Designing a nanobody against UPF0102 protein EHLA_0847

The target is EHLA_0847, a UPF0102 protein from Eubacteriales. Its site spans strands, loops and part of a helix, with charged side chains beside a hydrophobic patch. Every effect on binding described here, like every structure, is predicted by computation rather than measured.

Target sequence: MRRNYGMAAEEAAALFLEEKGIRILERNFRSYHGEIDIIALEKETILIVEVKMRRSKECGTPAEAVNLKKQKRICYTLNYYRMKKQLMDTTAVRFDVIEVDKDLQCHWIKNAFEFQE

Starting nanobody sequence: QVQLQESGGGLVQAGGSLRLSCTTSGFSSNLLILSWFRQAPGEEREFVGAIDILEDSTDYADSVKGRFTISRDNAKNTFYLQMNSLKTEDTAVYYCAKPKGSSYSPSAEEYDYWGQGTQVTVSS

Structure prediction before any mutation:
């Protein structure tokens, strides 16, 4: 039941970003150790976006929901992306979260976590 | 201070070649998208072409396709416009420009940073 809603949430997040003039570079970009839901470009900054779907009303902080283990897998996958695209280490990167509710409404949390080695 | 600076313009015979450079400085990150425009006297700025580093792609106006090539140097702070098989109608001031958004556009209004321009004159 909920698997199709996960794909709908990612589509909603991508459309939300595009409506704000943000360019989508990749969806579901995978490495050996992890996956990034959306890689996007805002001007010169590469956005690494985790999409989270709310199945019910939640009052917690979004940054706490992306635990350290997940953050490390995202960062590993980002390093793979950097290598594949031959990006410099000085290319600006930001880690964001987009929460998508049951009605597919998006809440964008910028700078949700820092790079994890 | 953010700067784009063109160089390499000059006088060249029709059929000849010229390489323009666009050096970028002062940006908070390396530019990933850059476009070239040109302007002949009494005309508006005309899109020449663009490079998108993330897509590993280039795009060109029909009038220059096959003759002009855009690239970036290994140090990633200089972009090039290689112009081959030049024609007298290629005579113009050439500009490099950075788009406001995350994609290039043929419309000059979509660009927020411009170089000073470099003159290319093609003689018959």
């Amino acid at each position: 039941m909920r698997r199709n809603y996960g794909m709908a949430a990612e589509e909603a997040a991508a459309l939300f970003l595009e409506e704000k003039g943000i360019r989508i570079l990749e969806r579901n970009f995978r490495s050996y150790h992890g996956e990034i839901d959306i890689i996007a470009l805002e001007k010169e900054t590469i956005l690494i976006v985790e999409v989270k779907m709310r199945r019910s009303k939640e009052c917690g902080t979004p940054a706490e929901a992306v635990n350290l283990k997940k953050q490390k897998r995202i960062c590993y996958t980002l390093n793979y992306y950097r290598m594949k695209k031959q990006l410099m280490d000085t290319t600006a990167v930001r880690f964001d979260v987009i929460e998508v509710d049951k009605d597919l409404q998006c809440h964008w949390i910028k700078n949700a976590f820092e790079f994890q080695e | 201070q953010v700067q784009l600076q063109e160089s390499g313009g000059g006088l060249v015979q029709a059929g000849g070649s010229l390489r323009l450079s666009c050096t970028t400085s002062g940006f908070s990150s390396n530019l990933l998208i850059l476009s070239w425009f040109r302007q002949a006297p009494g005309e508006e700025r005309e899109f020449v072409g663009a490079i998108d580093i993330l897509e590993d792609s280039t795009d060109y106006a029909d009038s220059v396709k096959g003759r002009f090539t855009i690239s970036r140097d290994n140090a990633k702070n200089t972009f090039y416009l290689q112009m081959n098989s030049l024609k007298t109608e290629d005579t113009a001031v050439y500009y490099c420009a950075k788009p406001k958004g995350s994609s290039y556009s043929p419309s000059a209004e979509e660009y927020d940073y411009w170089g000073q321009g470099t003159q290319v004159t093609v003689s018959s």

Numbering runs sequentially along each chain, without an antibody scheme. Substitutions are always in the binder, and each mutant is made from and compared with the running best, initially the starting nanobody.

What does valine in place of Leu54 do? This CDR2 leucine rests against the target's Leu25 and Leu41, and its backbone hydrogen-bonds to Lys85.

Result: Predicted binding is improved, and Val54 is carried forward. Valine keeps the contacts with target Leu25 and Lys85 but no longer reaches Leu41, suggesting that a shorter hydrophobic side chain fits more comfortably.

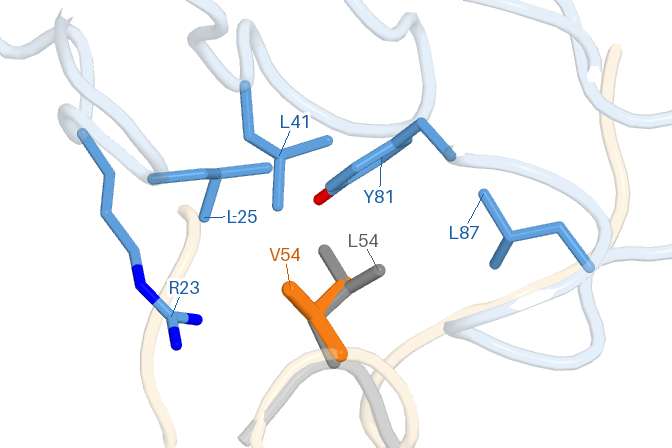
Valine (orange) in place of Leu54 (gray), with target Arg23, Leu25, Leu41, Tyr81 and Leu87 in blue. These views use one predicted model apiece and draw its polar contacts as dashes; the discussion ignores those that don't recur across predictions.

Asp52 and Glu55 in CDR2 both form salt bridges with target Arg23. What happens with tyrosine in place of each?

Result: The mutant is far inferior by the score, and no reliable binding arrangement emerges. Lost charge pairing or the bulk of the rings could be responsible.

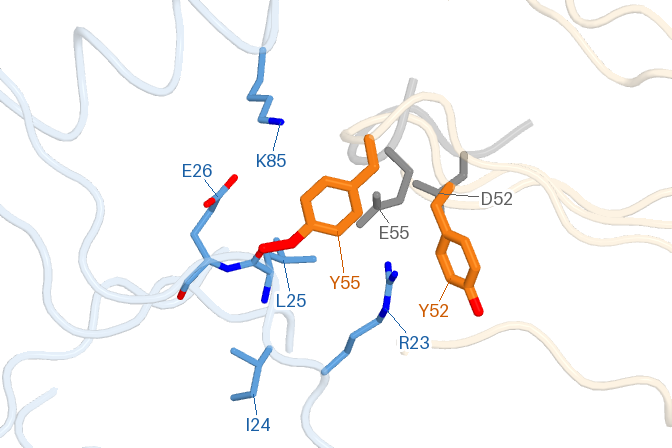
Tyrosines in place of Asp52 and Glu55, with target Arg23, Leu25 and Glu26.

How about glycine in place of Asn30 in CDR1, with leucine in place of Ile53 in CDR2? The asparagine lies against target Met88 and hydrogen-bonds to Thr90 and Thr91, while the isoleucine only grazes target Leu87.

Result: Predicted binding is greatly reduced, and the nanobody's placement becomes uncertain. Removing the asparagine's hydrogen bonds is a plausible cause, though the leucine may contribute.

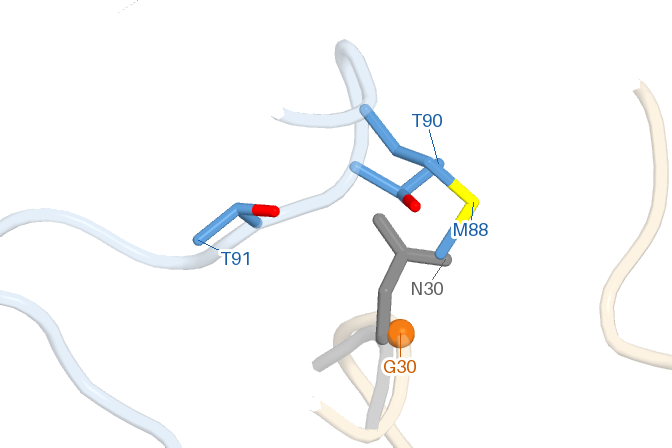
Glycine in place of Asn30, with target Met88, Thr90 and Thr91.

Val54 contacts target Leu25 and Lys85, and Glu55 pairs with target Arg23. What follows from leucine in place of Val54 and threonine in place of Glu55?

Result: By the score this mutant is far inferior, with no dependable model of the complex. Leucine is already the less favored residue at position 54, and threonine's share cannot be separated.

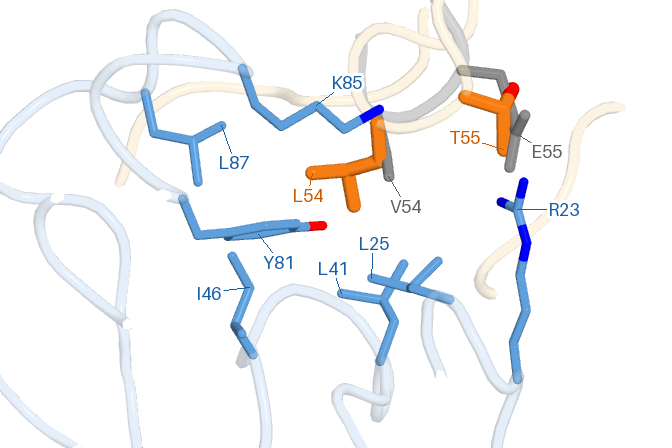
Leucine in place of Val54 and threonine in place of Glu55, with target Arg23, Leu25 and Leu41.

What of valine in place of Leu32 and serine in place of Asp52? The CDR1 leucine sits against target Ile46 and Thr91, and the aspartate pairs with target Arg23.

Result: Predicted binding is reduced, and the new contacts cannot be assigned with confidence. The smaller side chains may give up both hydrophobic contact and charge attraction.

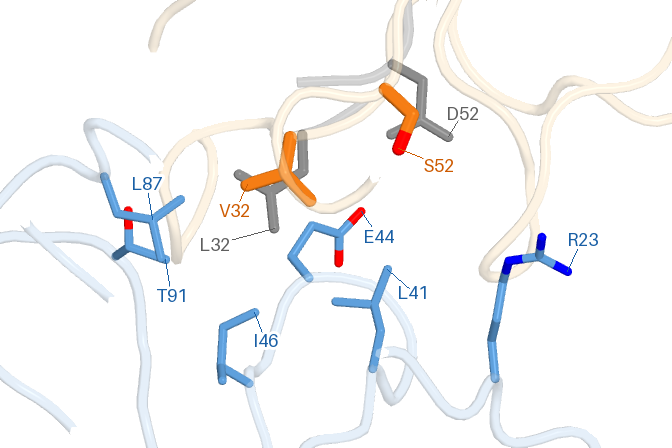
Valine in place of Leu32 and serine in place of Asp52, with target Arg23, Ile46 and Thr91.

In CDR1, Ser29 hydrogen-bonds to the backbone of target Glu44 and Ala92, and Leu31 leans on that same glutamate. How does the design fare with lysine in place of Ser29 and histidine in place of Leu31?

Result: It is inferior by the score and has no well-defined position on the target. A long lysine may fit poorly where serine approaches the target's backbone, although histidine could also be at fault.

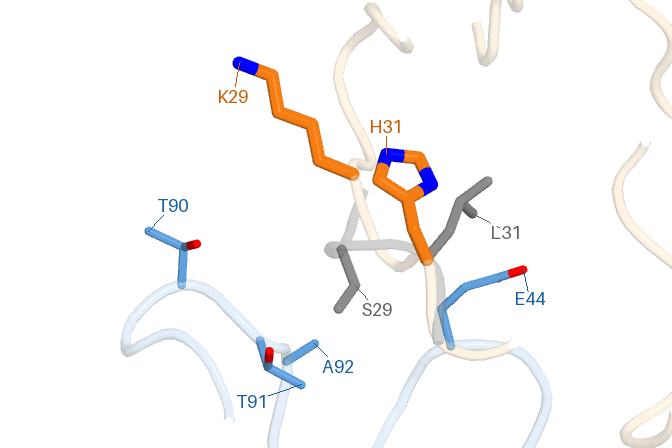
Lysine in place of Ser29 and histidine in place of Leu31, overlaid on the earlier design's pose, with target Glu44 and Ala92.

What comes of alanine in place of Glu55 and glutamate in place of Asp112? Glu55 has its salt bridge to target Arg23, whereas Asp112 in CDR3 makes no lasting target contact.

Result: Predicted binding is improved, and both substitutions join the running best. Ala55 only brushes target Arg23, while Glu112 forms a salt bridge with target Lys43, probably thanks to its longer reach. Either change could supply the gain.

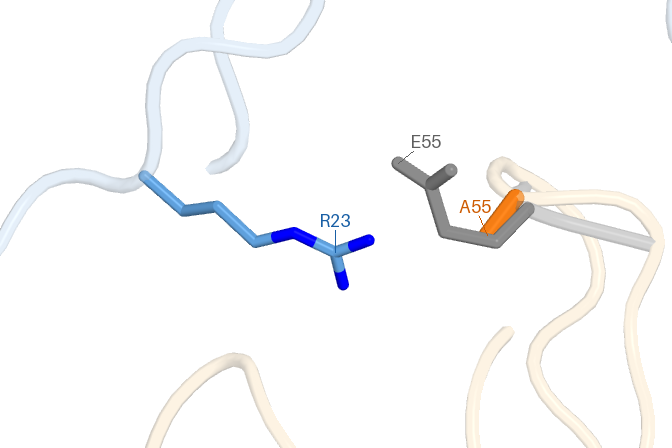
Alanine in place of Glu55, with target Arg23.

Asn30 touches target Met88 and bonds to Thr90 and Thr91, while Ile53 skims target Lys85 and Leu87. What if arginine stands in place of Asn30 and glutamine in place of Ile53?

Result: Predicted binding is sharply reduced. Arg30 retains only the contact with target Met88. Gln53 meets target Leu87 and bonds to the backbone of Gln86, but the binder's framework Arg72 loses its own bond there, and Leu32 leaves target Ile46. The new contacts apparently fail to make up for these losses.

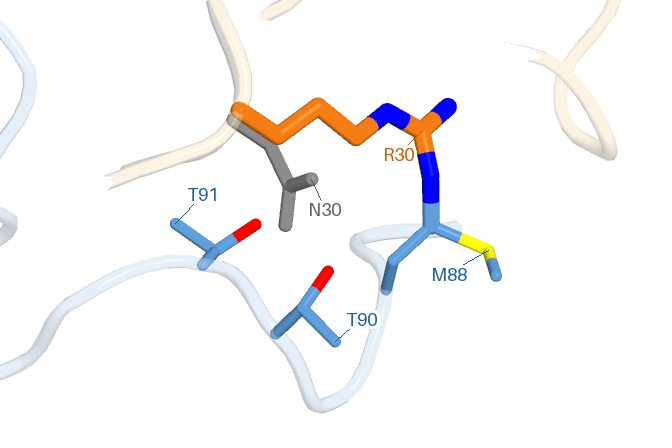
Arginine in place of Asn30, with target Met88, Thr90 and Thr91.

How do serine in place of Leu31 and valine in place of Ser102 perform? Leu31 lies against target Glu44. Ser102, in CDR3, nestles against target Arg23 and Leu41, bonds through its backbone to Arg23, and hydrogen-bonds to the backbone of Leu41 and Lys43.

Result: The pair is inferior by the score. Ser31 scarcely reaches target Glu44, and the binder's Ser29 loses its hydrogen bonds. Val102 trades the bonds to target Leu41 and Lys43 for contact with Glu42. A loosened CDR1 may explain the decline.

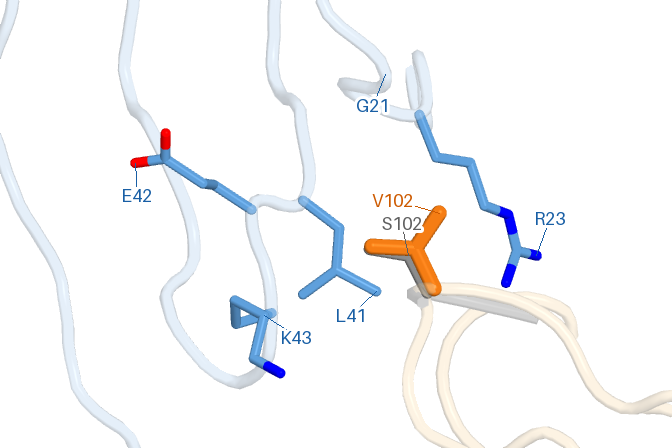
Valine in place of Ser102, with target Arg23, Leu41, Glu42 and Lys43.

What does tyrosine in place of Asn30 do alone, at the target's loop of Met88, Thr90 and Thr91?

Result: Predicted binding is reduced. Tyrosine touches target Met88 but bonds to neither threonine. As with glycine and arginine here, the likely cost is the loss of a compact amide that can both donate and accept hydrogen bonds.

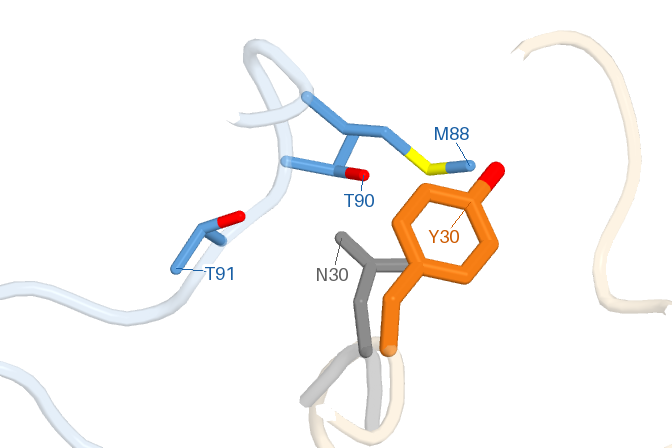
Tyrosine in place of Asn30, with target Met88, Thr90 and Thr91.

And glycine in place of Ser102, the residue that contacts target Arg23, Leu41 and Lys43?

Result: This mutant is inferior by the score. Only the backbone bond to target Arg23 survives at this position, so having a side chain seems useful. Glycine may also make the loop more flexible.

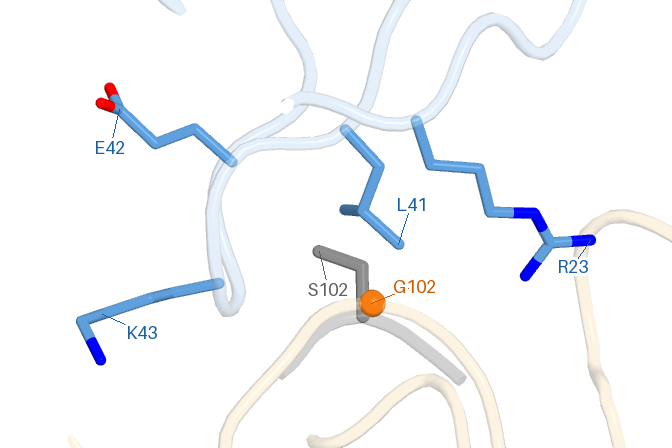
Glycine in place of Ser102, with target Arg23, Leu41, Glu42 and Lys43.

Leu31 rests on target Glu44, and Ala55 makes only faint contact with target Arg23. What is the effect of isoleucine in place of Leu31 and aspartate in place of Ala55?

Result: Predicted binding is greatly reduced. Asp55 gains a salt bridge to target Arg23, and the binder's Lys76 meets target Met88. However, Ile31 has no steady contact, and Ser29 and Leu32 lose their packing against target Ala92 and Ile46, respectively. The disturbance in CDR1 may contribute, and the added bridge need not be a benefit.

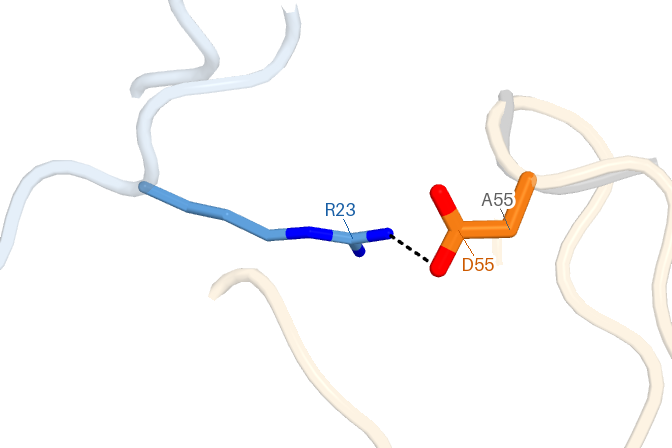
Aspartate in place of Ala55, with target Arg23.

What about isoleucine in place of Leu32, which touches target Ile46 and Thr91, together with aspartate in place of Val54, which contacts target Leu25 and Lys85?

Result: The mutant is far inferior by the score and cannot be placed reliably. A charge on the hydrophobic patch is probably costly, and isoleucine's different branching may add to the penalty.

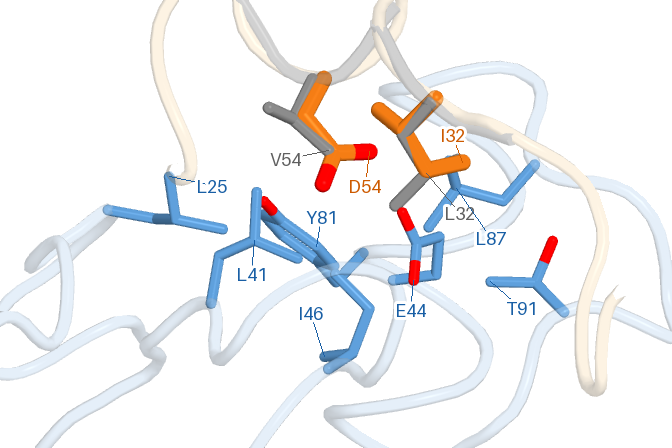
Aspartate in place of Val54 and isoleucine in place of Leu32, overlaid on the earlier design's pose, with target Leu25, Leu41 and Ile46.

Ser29 bonds to the backbone of target Glu44 and Ala92, while Ser103 in CDR3 just reaches target Arg23. What happens with arginine in place of Ser29 and threonine in place of Ser103?

Result: Predicted binding is reduced. Arg29 merely grazes target Glu44, Thr45 and Ala92, and Thr103 has no stable contact. The binder's Asn30 loses its bond to the backbone of target Thr91, and Leu31 leaves target Glu44. A long side chain at position 29 may displace its neighbors.

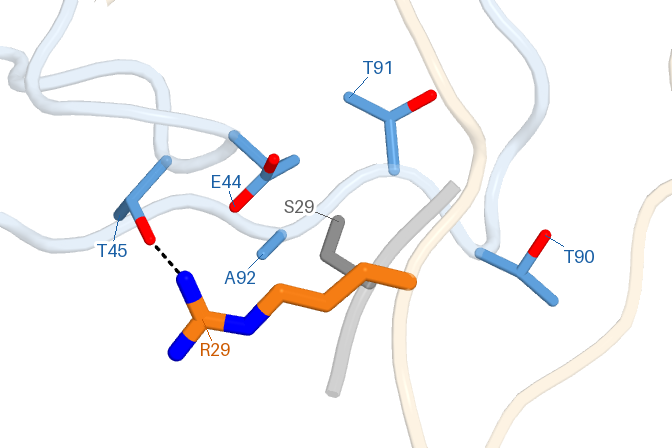
Arginine in place of Ser29, with target Glu44, Thr45 and Ala92.

How does leucine in place of Val54 combine with valine in place of Ser102? Val54 contacts target Leu25 and Lys85, and Ser102 contacts target Arg23, Leu41 and Lys43.

Result: By the score, the combination is inferior. Leu54 regains target Leu41, and Val102 again exchanges hydrogen bonds for contact with target Glu42. The binder's Ser29, Asn30 and Leu31 all lose some contact, perhaps because bulkier residues around target Leu41 shift the nanobody.

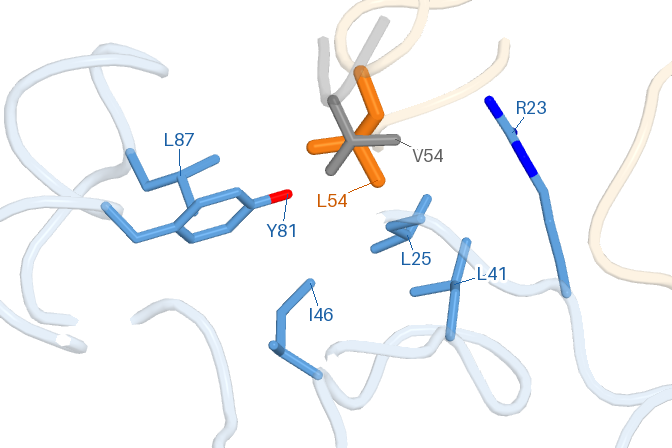
Leucine in place of Val54, with target Leu25, Leu41 and Ile46.

What follows from valine in place of Ser102 with arginine in place of Ser103? Ser102 bonds to target Arg23, Leu41 and Lys43, while Ser103 lightly touches that arginine.

Result: The mutant is superior by the score and becomes the running best. Val102 keeps its backbone bond to target Arg23 and lies against Arg23, Leu41 and Glu42. Arg103 settles against target Arg23 despite their like charges, and Glu112 loses its bridge to target Lys43. Arginines can stack, so added packing may help, but the contacts do not fully explain the gain, and neither substitution is tested alone.

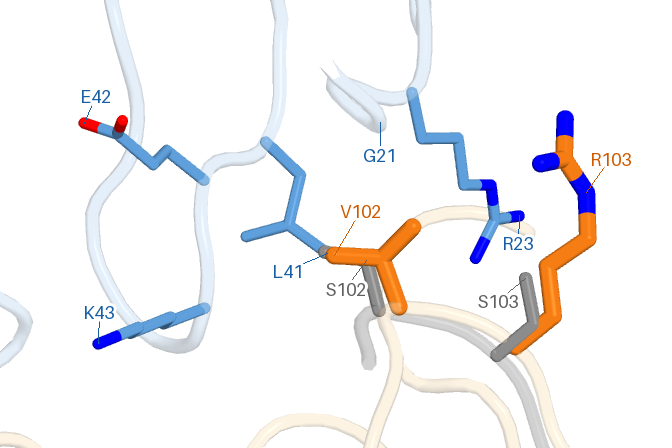
Valine in place of Ser102 and arginine in place of Ser103, with target Arg23, Leu41 and Glu42.

Ala55 hardly touches target Arg23. What does glutamate in place of Ala55 do now?

Result: Predicted binding is reduced, although the salt bridge to target Arg23 returns. The contacts do not explain this. With the binder's Asp52 already paired to that arginine, another acid may not repay the cost of shedding water.

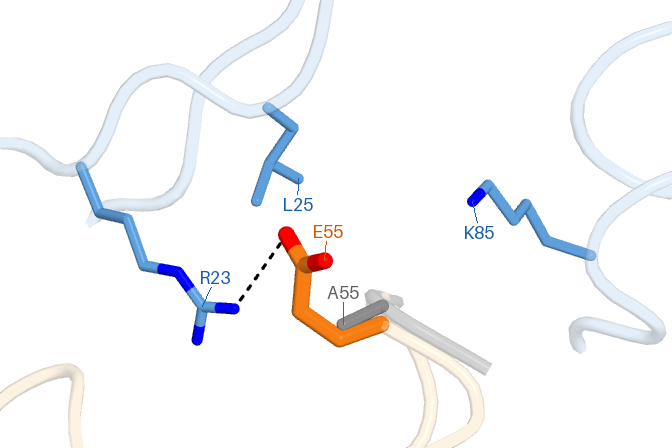
Glutamate in place of Ala55, with target Arg23, Leu25 and Lys85.

What of threonine in place of Asp52 and arginine in place of Lys98? Asp52 pairs with target Arg23, and Lys98 in CDR3 lies against target Glu44 in a salt bridge.

Result: Predicted binding is greatly reduced, leaving no trustworthy arrangement of the complex. Every mutant that removes Asp52 fares poorly, which points to its salt bridge, but each carries another substitution, here a bulkier positive group.

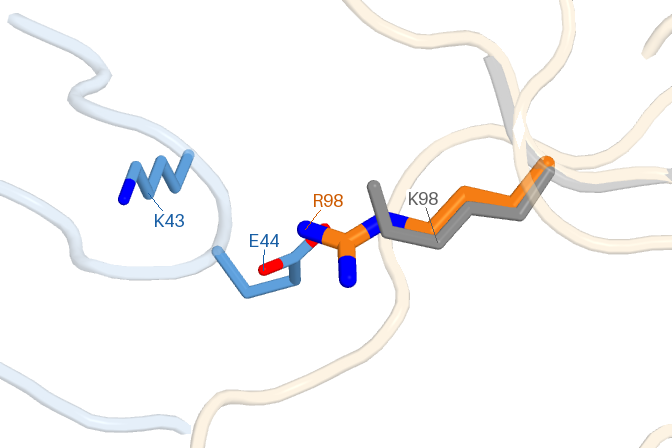
Arginine in place of Lys98, overlaid on the earlier design's pose, with target Lys43 and Glu44.

The overall best carries Val54, Ala55, Val102, Arg103 and Glu112. It is far superior to the starting nanobody by the score, and its interface is predicted with confidence.

Final sequence: QVQLQESGGGLVQAGGSLRLSCTTSGFSSNLLILSWFRQAPGEEREFVGAIDIVADSTDYADSVKGRFTISRDNAKNTFYLQMNSLKTEDTAVYYCAKPKGVRYSPSAEEYEYWGQGTQVTVSS

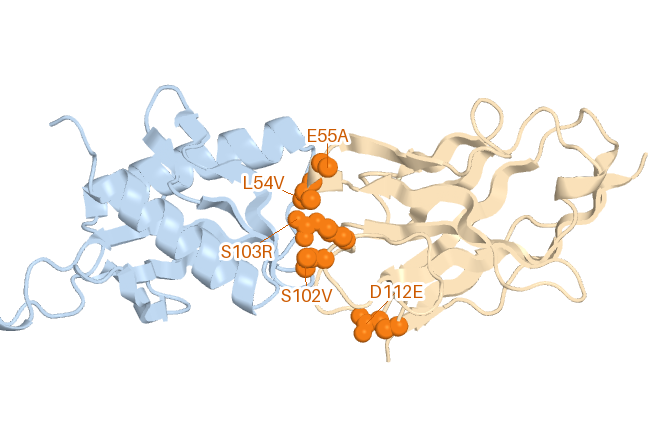
The whole final complex, with the target pale blue, the binder pale orange and side chains that differ from the start as orange spheres.

Against this target, the predictions favor an intact CDR1. Small, polar Ser29 bonds to the backbone of target Glu44 and Ala92, Asn30 bonds to target Thr90 and Thr91, and Leu31 and Leu32 supply nonpolar contact with target Glu44 and Ile46. They also favor keeping acidic Asp52 opposite target Arg23 and basic Lys98 opposite target Glu44, though most of this evidence comes from paired substitutions. Framework Arg72 and Asn74, never varied, add hydrogen bonds to target Gln86.

Elsewhere, the predictions favor compact, hydrophobic valine at binder position 54 against target Leu25, and alanine over glutamate at 55. Position 102 does better with a side chain against target Arg23 and Leu41, with valine part of an improvement only alongside Arg103. The value of Glu112 remains uncertain. The changes to avoid are long side chains at 29, replacements for Asn30 or Asp52, leucine or an acid at 54, and glycine at 102. An added contact deserves caution whenever CDR1 loses contacts in the same mutant.